# Mutating a minibinder against an Ignisphaera DUF2250 domain-containing protein

Target sequence: MVWLSKREVAYLLLLRKVFVDRFNLGEALDILELFGPRRVARKVIKRLVSKGFIRRLGNLDYNIRDLEESLWNLLLDYLSQRLQRNLRSRGIDASVRRDDSGRIVVEVCGDTRILEALFRLNGKLFIVKEVC

Starting binder, 79 residues: GIDIDDLMKEFKKIFFKMMKEIFDELKENEKSVFKFIKKKKKKGKDDEEEEKEVISIFKDLPGFFAQAFFDIYENIFKN

Predicted starting complex, target first:
């Protein structure tokens, strides 16, 4: 999965500094145009929406989400996908997803003993669960 | 004006805080691995293949997460 680019981070932080938590698209583009092409700024805002840092509220109206929460979500999604690929490359038929509290849930059909040894059961970050 | 370098410094602090939380969790998992190995030896079920597999996966996890964080760091701060 693609993480944040340097420009995406810079524009997110600029928008957060200028508008705090909510902006109109035109006003955001007027500000970001001082730092690069308007078309690039529009594309970056679209990517930040897709990555969960900005939420579209309506026509031309946007909300900037909490930075730490959004970073955690993207980071954990990224790590979950890489962990799933790693486990599958080892022959472990695992699904890796997120629960409602944002923890990484490793779901396995069959013997969970190896995964339980690797991840603390009921830990803060990881949960191992048998799903068959 | 707005100083982007200062904004990036604050962002970097948040990123490293998150990295530290993940590696702290991995350190706690070390205790779980020792328990698993000790329990197996106590029951006399010394399956070399299963023990090798657990140790192999455990050795790879810190490197796996370290590489993931290095990739993220390069995307944001190196270029």
């Amino acid at each position: 999965m693609v993480w944040l680019s340097k420009r995406e981070v810079a524009y997110l932080l600029l928008l957060r500094k200028v508008f705090v938590d909510r902006f109109n698209l035109g006003e955001a583009l007027d500000i970001l145009e001082l730092f690069g092409p308007r078309r690039v700024a529009r594309k970056v805002i679209k990517r930040l929406v897709s990555k969960g840092f900005i939420r579209r509220l309506g026509n031309l109206d946007y909300n900037i989400r909490d930075l730490e929460e959004s970073l955690w979500n993207l980071l954990l999604d990224y790590l979950s996908q890489r962990l799933q690929r790693n486990l599958r490359s080892r022959g472990i038929d695992a699904s890796v997803r997120r629960d409602d509290s944002g923890r990484i849930v490793v779901e396995v059909c069959g013997d969970t003993r190896i995964l339980e040894a690797l991840f603390r059961l009921n830990g803060k970050l990881f949960i191992v669960k048998e799903v068959c | 004006g707005i100083d982007i370098d200062d904004l990036m410094k604050e962002f970097k602090k948040i990123f490293f805080k998150m990295m530290k939380e993940i590696f702290d969790e991995l350190k706690e998992n070390e205790k779980s691995v020792f328990k698993f190995i000790k329990k197996k030896k106590k029951k006399g079920k010394d399956d070399e293949e299963e023990e090798k597999e657990v140790i192999s996966i455990f050795k790879d996890l810190p490197g796996f997460f370290a590489q993931a964080f290095f990739d993220i760091y390069e995307n944001i701060f190196k270029n």

The site is mostly helical. The binder's first helix lies along a largely hydrophobic surface that includes target Val9, Leu13, Leu67, Leu71 and Trp72, while its second helix meets target Trp3, Tyr78 and several arginines.

All structures and outcomes here come from prediction rather than measurement. Each variant is built on, and compared with, the best design so far, called the reference.

## 1. Ile4 to Met, Glu53 to Met

Q: Binder Ile4 rests against target Leu14 and Phe35, and binder Glu53 grazes target Ile114. Is mutating both to Met bad news for binding?

A: No, the prediction is neutral, so the reference stays. Met4 keeps target Leu14 and trades Phe35 for Ala10, while Met53 only brushes target Arg90 and Ile114. One hydrophobic contact probably substitutes for another.

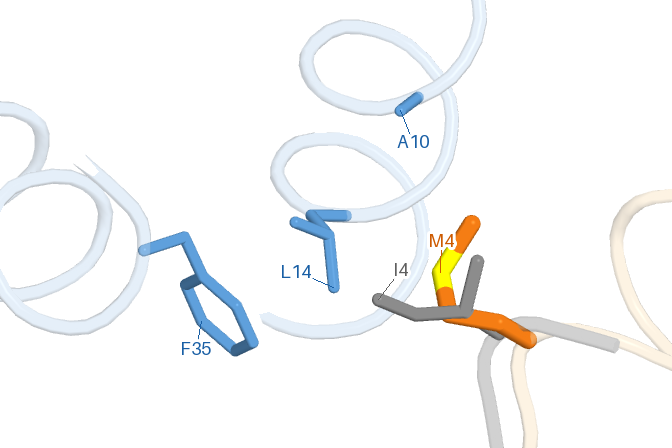
Ile4 to Met beside target Ala10, Leu14 and Phe35, with the old side chain gray, the new one orange and target residues blue. Dashes in these pictures mark polar contacts in a single prediction; the text follows the consensus of the predictions, so the two can differ.

## 2. Ile14 to Asn

Q: Binder Ile14, in the first helix, contacts target Leu67 and Glu68. What is the verdict on Asn here: tighter, looser or the same?

A: Looser, by prediction, and the mutation is dropped. The variant cannot be placed reliably on the target, so its contacts are unknown. A polar amide may be a poor cover for target Leu67.

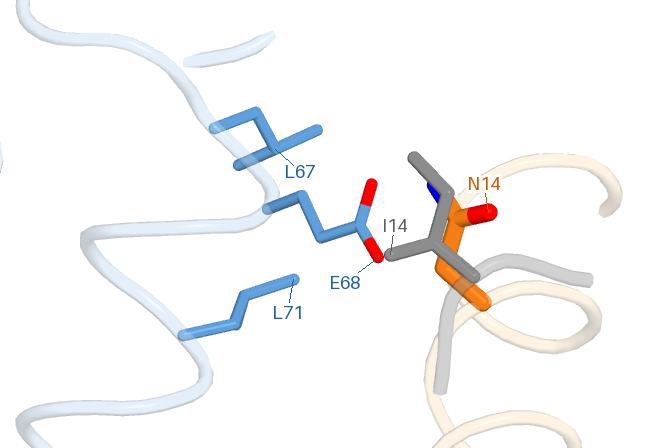
Ile14 to Asn, with target Leu67, Glu68 and Leu71.

## 3. Phe64 to Tyr, Ile76 to Leu

Q: In the second helix, binder Phe64 lies against target Arg82, Leu83 and Asn86, and binder Ile76 against target Trp3, Leu4 and Val9. Does a variant with Tyr64 and Leu76 lose affinity?

A: No, predicted affinity is about the same, and the reference stands. Tyr64 loses target Leu83 and Leu76 keeps only target Trp3, but binder Leu61 and Leu26 pick up target Leu83 and Phe126, respectively, which may compensate.

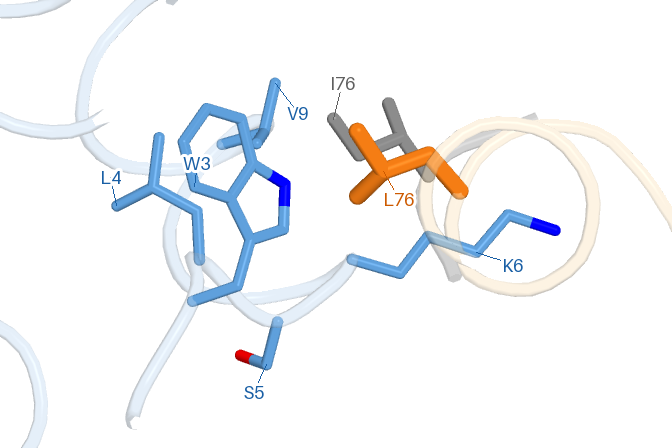
Ile76 to Leu, with target Trp3, Leu4 and Val9.

## 4. Glu28 to Gln, Asp71 to Glu

Q: Binder Glu28 forms a salt bridge with target Arg120, as binder Asp71 does with target Arg82. Should a variant with Gln28 and Glu71 be a priority to make?

A: Yes, predicted binding rises, and it becomes the reference. Glu71 keeps its bridge, Gln28 has no lasting target contact, and binder Lys17 loses its bridge to target Glu68. These contacts do not explain the gain, and neither mutation can be credited alone.

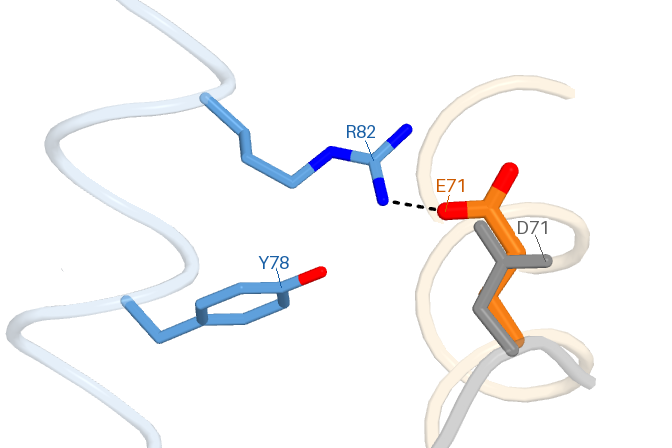
Asp71 to Glu, with target Tyr78 and Arg82.

## 5. Phe11 to Leu, Phe58 to Leu

Q: Binder Phe11 sits among target Val9, Leu13, Leu67 and Leu71, and binder Phe58 touches target Leu118. Is Leu at both positions bad news?

A: Yes, predicted binding suffers greatly, and the pair is discarded. No dependable binding arrangement emerges. The smaller side chains may leave hydrophobic space unfilled, though this variant cannot separate their effects.

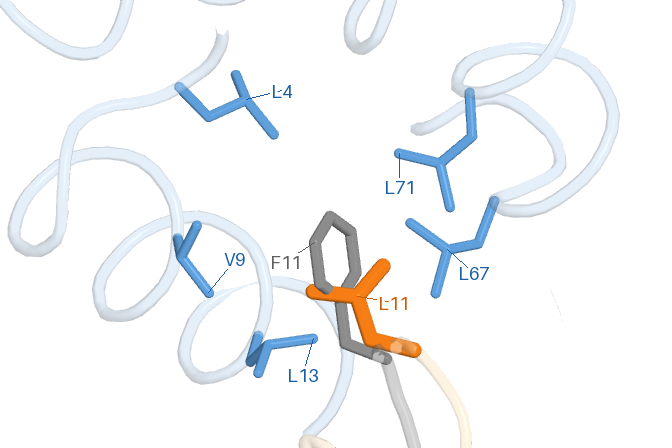
Phe11 to Leu, with target Val9, Leu13, Leu67 and Leu71.

## 6. Ile72 to Trp

Q: Binder Ile72, late in the second helix, touches target Trp3 and Tyr78. Does Trp make binding tighter, looser or the same?

A: Looser in the model, so the reference is unchanged. Binder Trp72 keeps both partners and adds target Leu75, and binder Lys17 regains its salt bridge. The added contacts do not account for a loss; perhaps the bulky, rigid ring fits awkwardly.

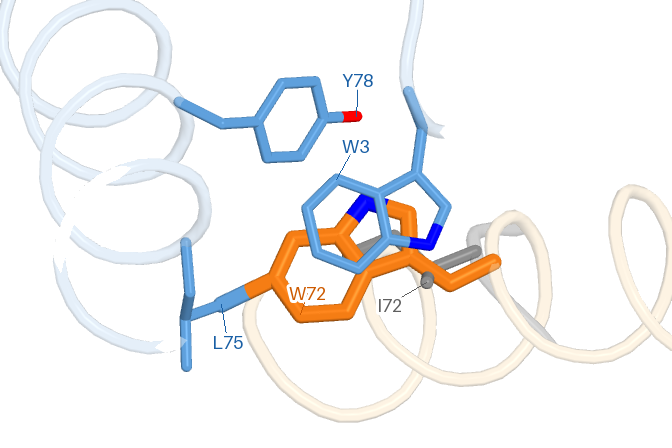
Ile72 to Trp, with target Trp3, Leu75 and Tyr78.

## 7. Ile72 to Met

Q: Binder Ile72 still rests on target Trp3 and Tyr78. Does the Met variant lose affinity?

A: No, it gains predicted affinity and becomes the reference. Met72 touches target Trp3, Leu75 and Tyr78, and its backbone hydrogen-bonds to Trp3. Binder Phe15 also reaches target Trp3 and Leu75, and binder Lys17 again pairs with target Glu68. Since Trp reaches the same neighbors, the advantage may be that flexible Met fits among them without crowding.

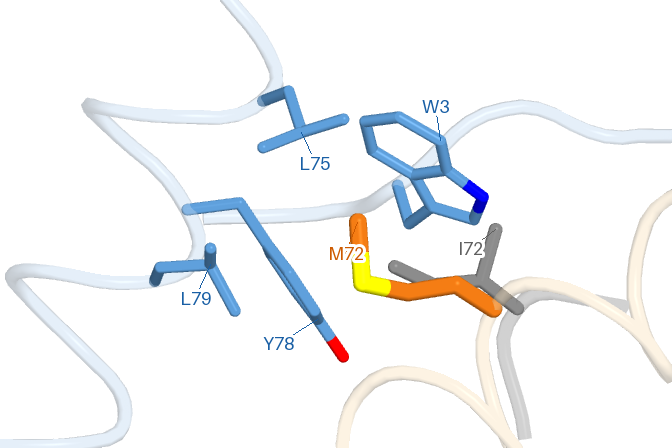
Ile72 to Met, with target Trp3, Leu75, Tyr78 and Leu79.

## 8. Ile4 to Thr, Phe11 to Tyr

Q: Binder Ile4 contacts target Leu14 and Phe35, while binder Phe11 contacts target Val9, Leu13, Leu67 and Leu71. Should Thr4 with Tyr11 be prioritized?

A: No, predicted binding falls sharply, and neither is kept. The binder shifts, with Thr4 only skimming the target and Tyr11 retaining just target Leu71. Each mutation brings a hydroxyl to a nonpolar surface, where shedding water is probably costly.

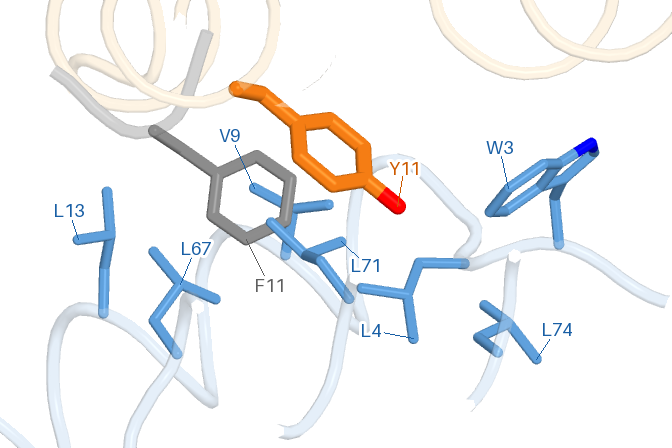
Phe11 to Tyr, with target Val9, Leu13, Leu67 and Leu71.

## 9. Phe11 to Trp, Ile76 to Ala

Q: Binder Phe11 occupies that same hydrophobic pocket, and binder Ile76 covers target Trp3, Leu4 and Val9. Are Trp11 and Ala76 bad news?

A: Yes, modelled binding suffers, and the reference stays. Trp11 keeps the old partners and adds target Leu4, Leu12 and Phe53, while Ala76 touches only target Leu4. The larger ring may crowd the pocket, Ala may give up useful packing, or both.

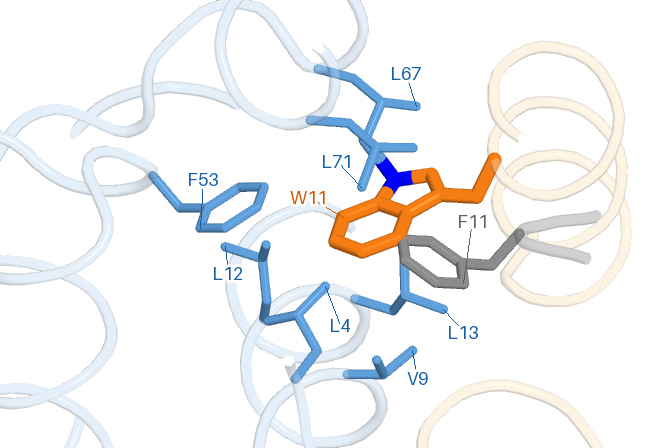
Phe11 to Trp, with target Leu4, Val9, Leu12, Leu13, Phe53, Leu67 and Leu71.

## 10. Glu21 to Phe, Ile22 to His

Q: Binder Glu21 and Ile22 both lean on target Trp72, and Ile22 also meets target Leu125. What is the verdict on Phe21 with His22: tighter, looser or the same?

A: Much looser, as computed, so both are dropped. The binder changes position, Phe21 finds no stable partner, and His22 keeps only target Trp72. Polar His may suit this hydrophobic spot poorly, although Phe21 could share the blame.

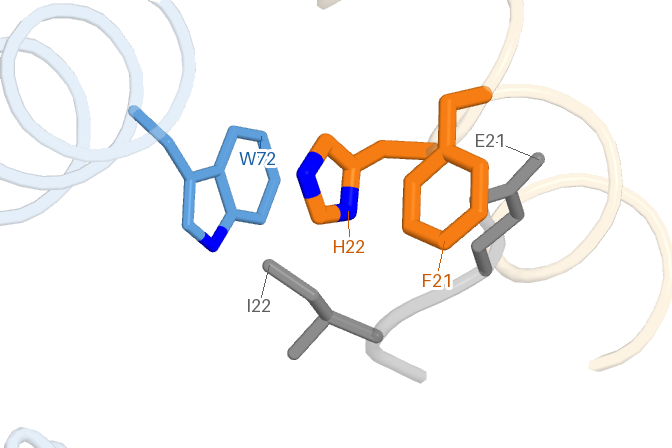
Glu21 to Phe and Ile22 to His near target Trp72, with the old binder laid onto the new pose.

## 11. Phe11 to Leu

Q: Binder Phe11 touches target Val9, Leu13, Leu67 and Leu71. Does a variant with Leu11 as its only mutation lose affinity?

A: Yes, the predicted loss is large, and Phe stays. Leu11 holds target Leu67 and Leu71 but loses Val9 and Leu13, and the binder shifts. Hydrophobicity alone seems insufficient: the ring probably spans the pocket in a way Leu cannot. This mutation could also explain much of the loss in variant 5.

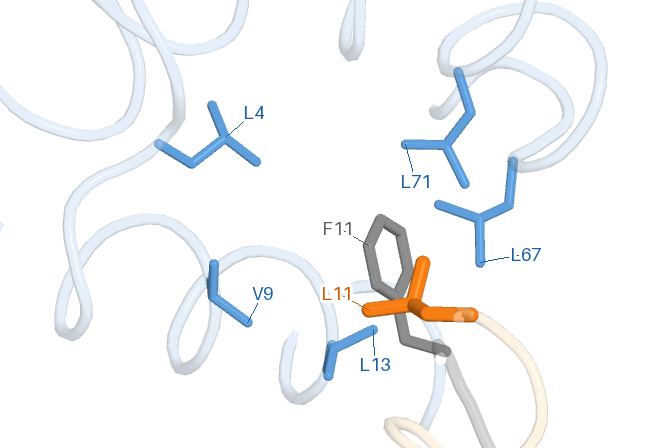
Phe11 to Leu, with target Leu4, Val9, Leu13, Leu67 and Leu71.

## 12. Met18 to Asn, Ile22 to Ala

Q: Binder Met18 nestles among target Glu68, Leu71, Trp72 and Leu75, and binder Ile22 meets target Trp72 and Leu125. Does Asn18 with Ala22 deserve priority?

A: No, expected binding falls steeply, and the variant is set aside. Its placement is too uncertain to read contacts from. Shortening two neighboring hydrophobic side chains, and making one polar, likely strips packing from the middle of the interface.

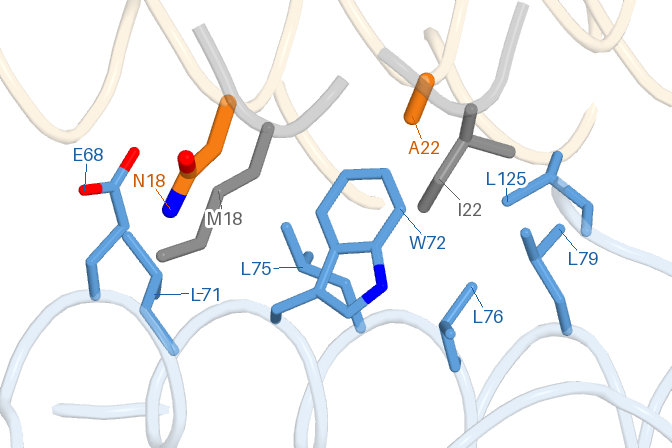
Met18 to Asn and Ile22 to Ala, with target Glu68, Leu71, Trp72, Leu75 and Leu125.

## 13. Glu50 to Asp, Asn75 to Asp

Q: In the reference, binder Glu50 has no consistent target contact, and binder Asn75 shares a backbone hydrogen bond with target Lys6. Is Asp at both positions bad news?

A: No, good news: predicted binding rises, making this the reference. Asp50 lies against target Arg113 and forms a salt bridge with it. Asp75 keeps the backbone bond and adds contact with target Trp3. Short acidic side chains plausibly suit these basic surroundings, but their separate contributions are unknown.

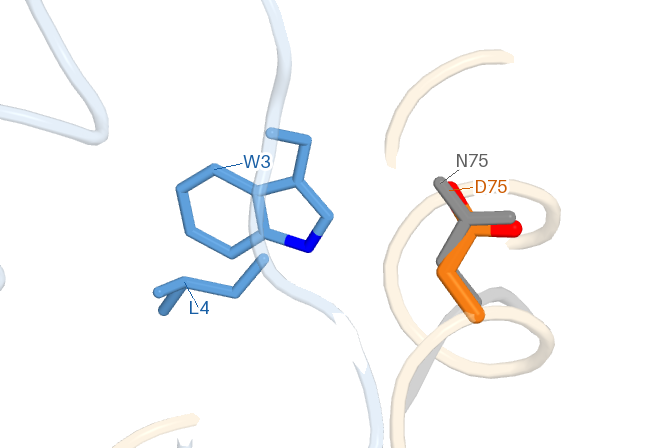
Asn75 to Asp, with target Trp3 and Leu4.

## 14. Ile2 to Pro, Phe64 to Ile

Q: Binder Ile2, in the opening loop, touches target Lys17, and binder Phe64 covers target Arg82, Leu83 and Asn86. With Pro2 and Ile64, is binding tighter, looser or the same?

A: Looser, by prediction, and neither is carried forward. Pro2 makes no sustained contact, Ile64 misses target Leu83, and binder Asp50 loses its packing against target Arg113. Reduced coverage at either mutated site could be responsible, although variant 3 tolerates position 64 losing Leu83.

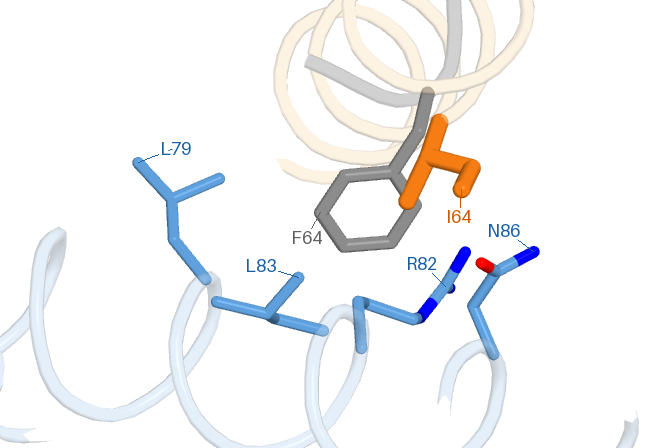
Phe64 to Ile, with target Leu79, Arg82, Leu83 and Asn86.

## 15. Asn29 to Val, Ser32 to Asn

Q: In the first helix, binder Asn29 contacts target Leu121, and binder Ser32 just brushes target Arg120. Does a variant with Val29 and Asn32 lose affinity?

A: Yes, predicted affinity drops, so the reference holds. Both positions keep their partners, but elsewhere binder Asp60, Leu61 and Asp75 lose packing against target Arg90, Leu121 and Trp3, respectively. The effect may therefore be indirect.

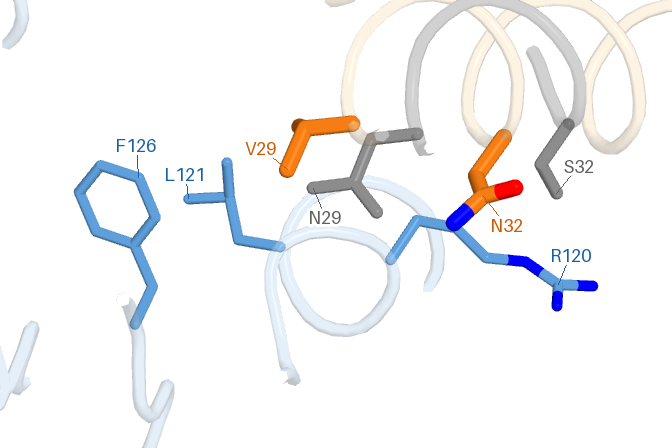
Asn29 to Val and Ser32 to Asn, with target Arg120, Leu121 and Phe126.

## 16. Asn29 to Val

Q: Binder Asn29 rests against target Leu121. Should Val29 on its own be prioritized?

A: No, computed binding falls even without the mutation at position 32, and Asn stays. Val29 still touches target Leu121, but binder Leu61 again loses that contact. Branched Val, which is not a strong helix former, may disturb the local packing.

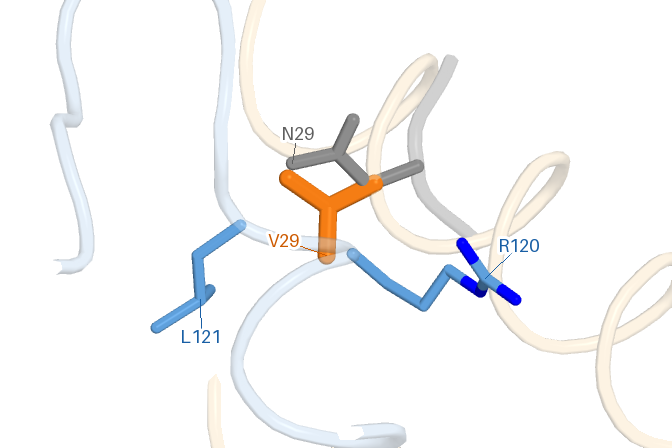
Asn29 to Val, with target Arg120 and Leu121.

## What this target wants from a binder

The best design is variant 13, predicted to bind far better than the start, with a confidently modelled interface. It carries Glu28 to Gln, Glu50 to Asp, Asp71 to Glu, Ile72 to Met and Asn75 to Asp.

Final sequence: GIDIDDLMKEFKKIFFKMMKEIFDELKQNEKSVFKFIKKKKKKGKDDEEDEKEVISIFKDLPGFFAQAFFEMYEDIFKN

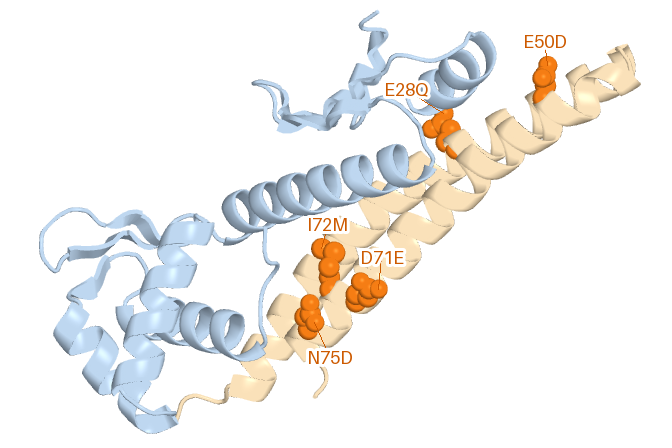
The final complex, with the target pale blue, the binder pale orange and side chains that differ from the start as orange spheres.

The predictions favor a hydrophobic face on the binder's first helix. Phe11 has the clearest support, spanning target Val9, Leu13, Leu67 and Leu71. Binder Ile14 also matters, as apparently do Met18 and Ile22 near target Trp72, though these two change only in paired mutations.

On the second helix, the predictions favor flexible Met72 over Ile or Trp against target Trp3, Leu75 and Tyr78. The favored designs also place binder Asp50 at target Arg113, Glu71 at target Arg82 and Asp75 near target Lys6, although none of these is tested alone. Binder positions 4, 64 and 76 appear to tolerate similar side chains.

The predictions argue against shrinking binder Phe11, adding polar groups to the hydrophobic face, and placing Trp at 72 or Val at 29. A side chain's fit appears to matter more than how many neighbors it touches.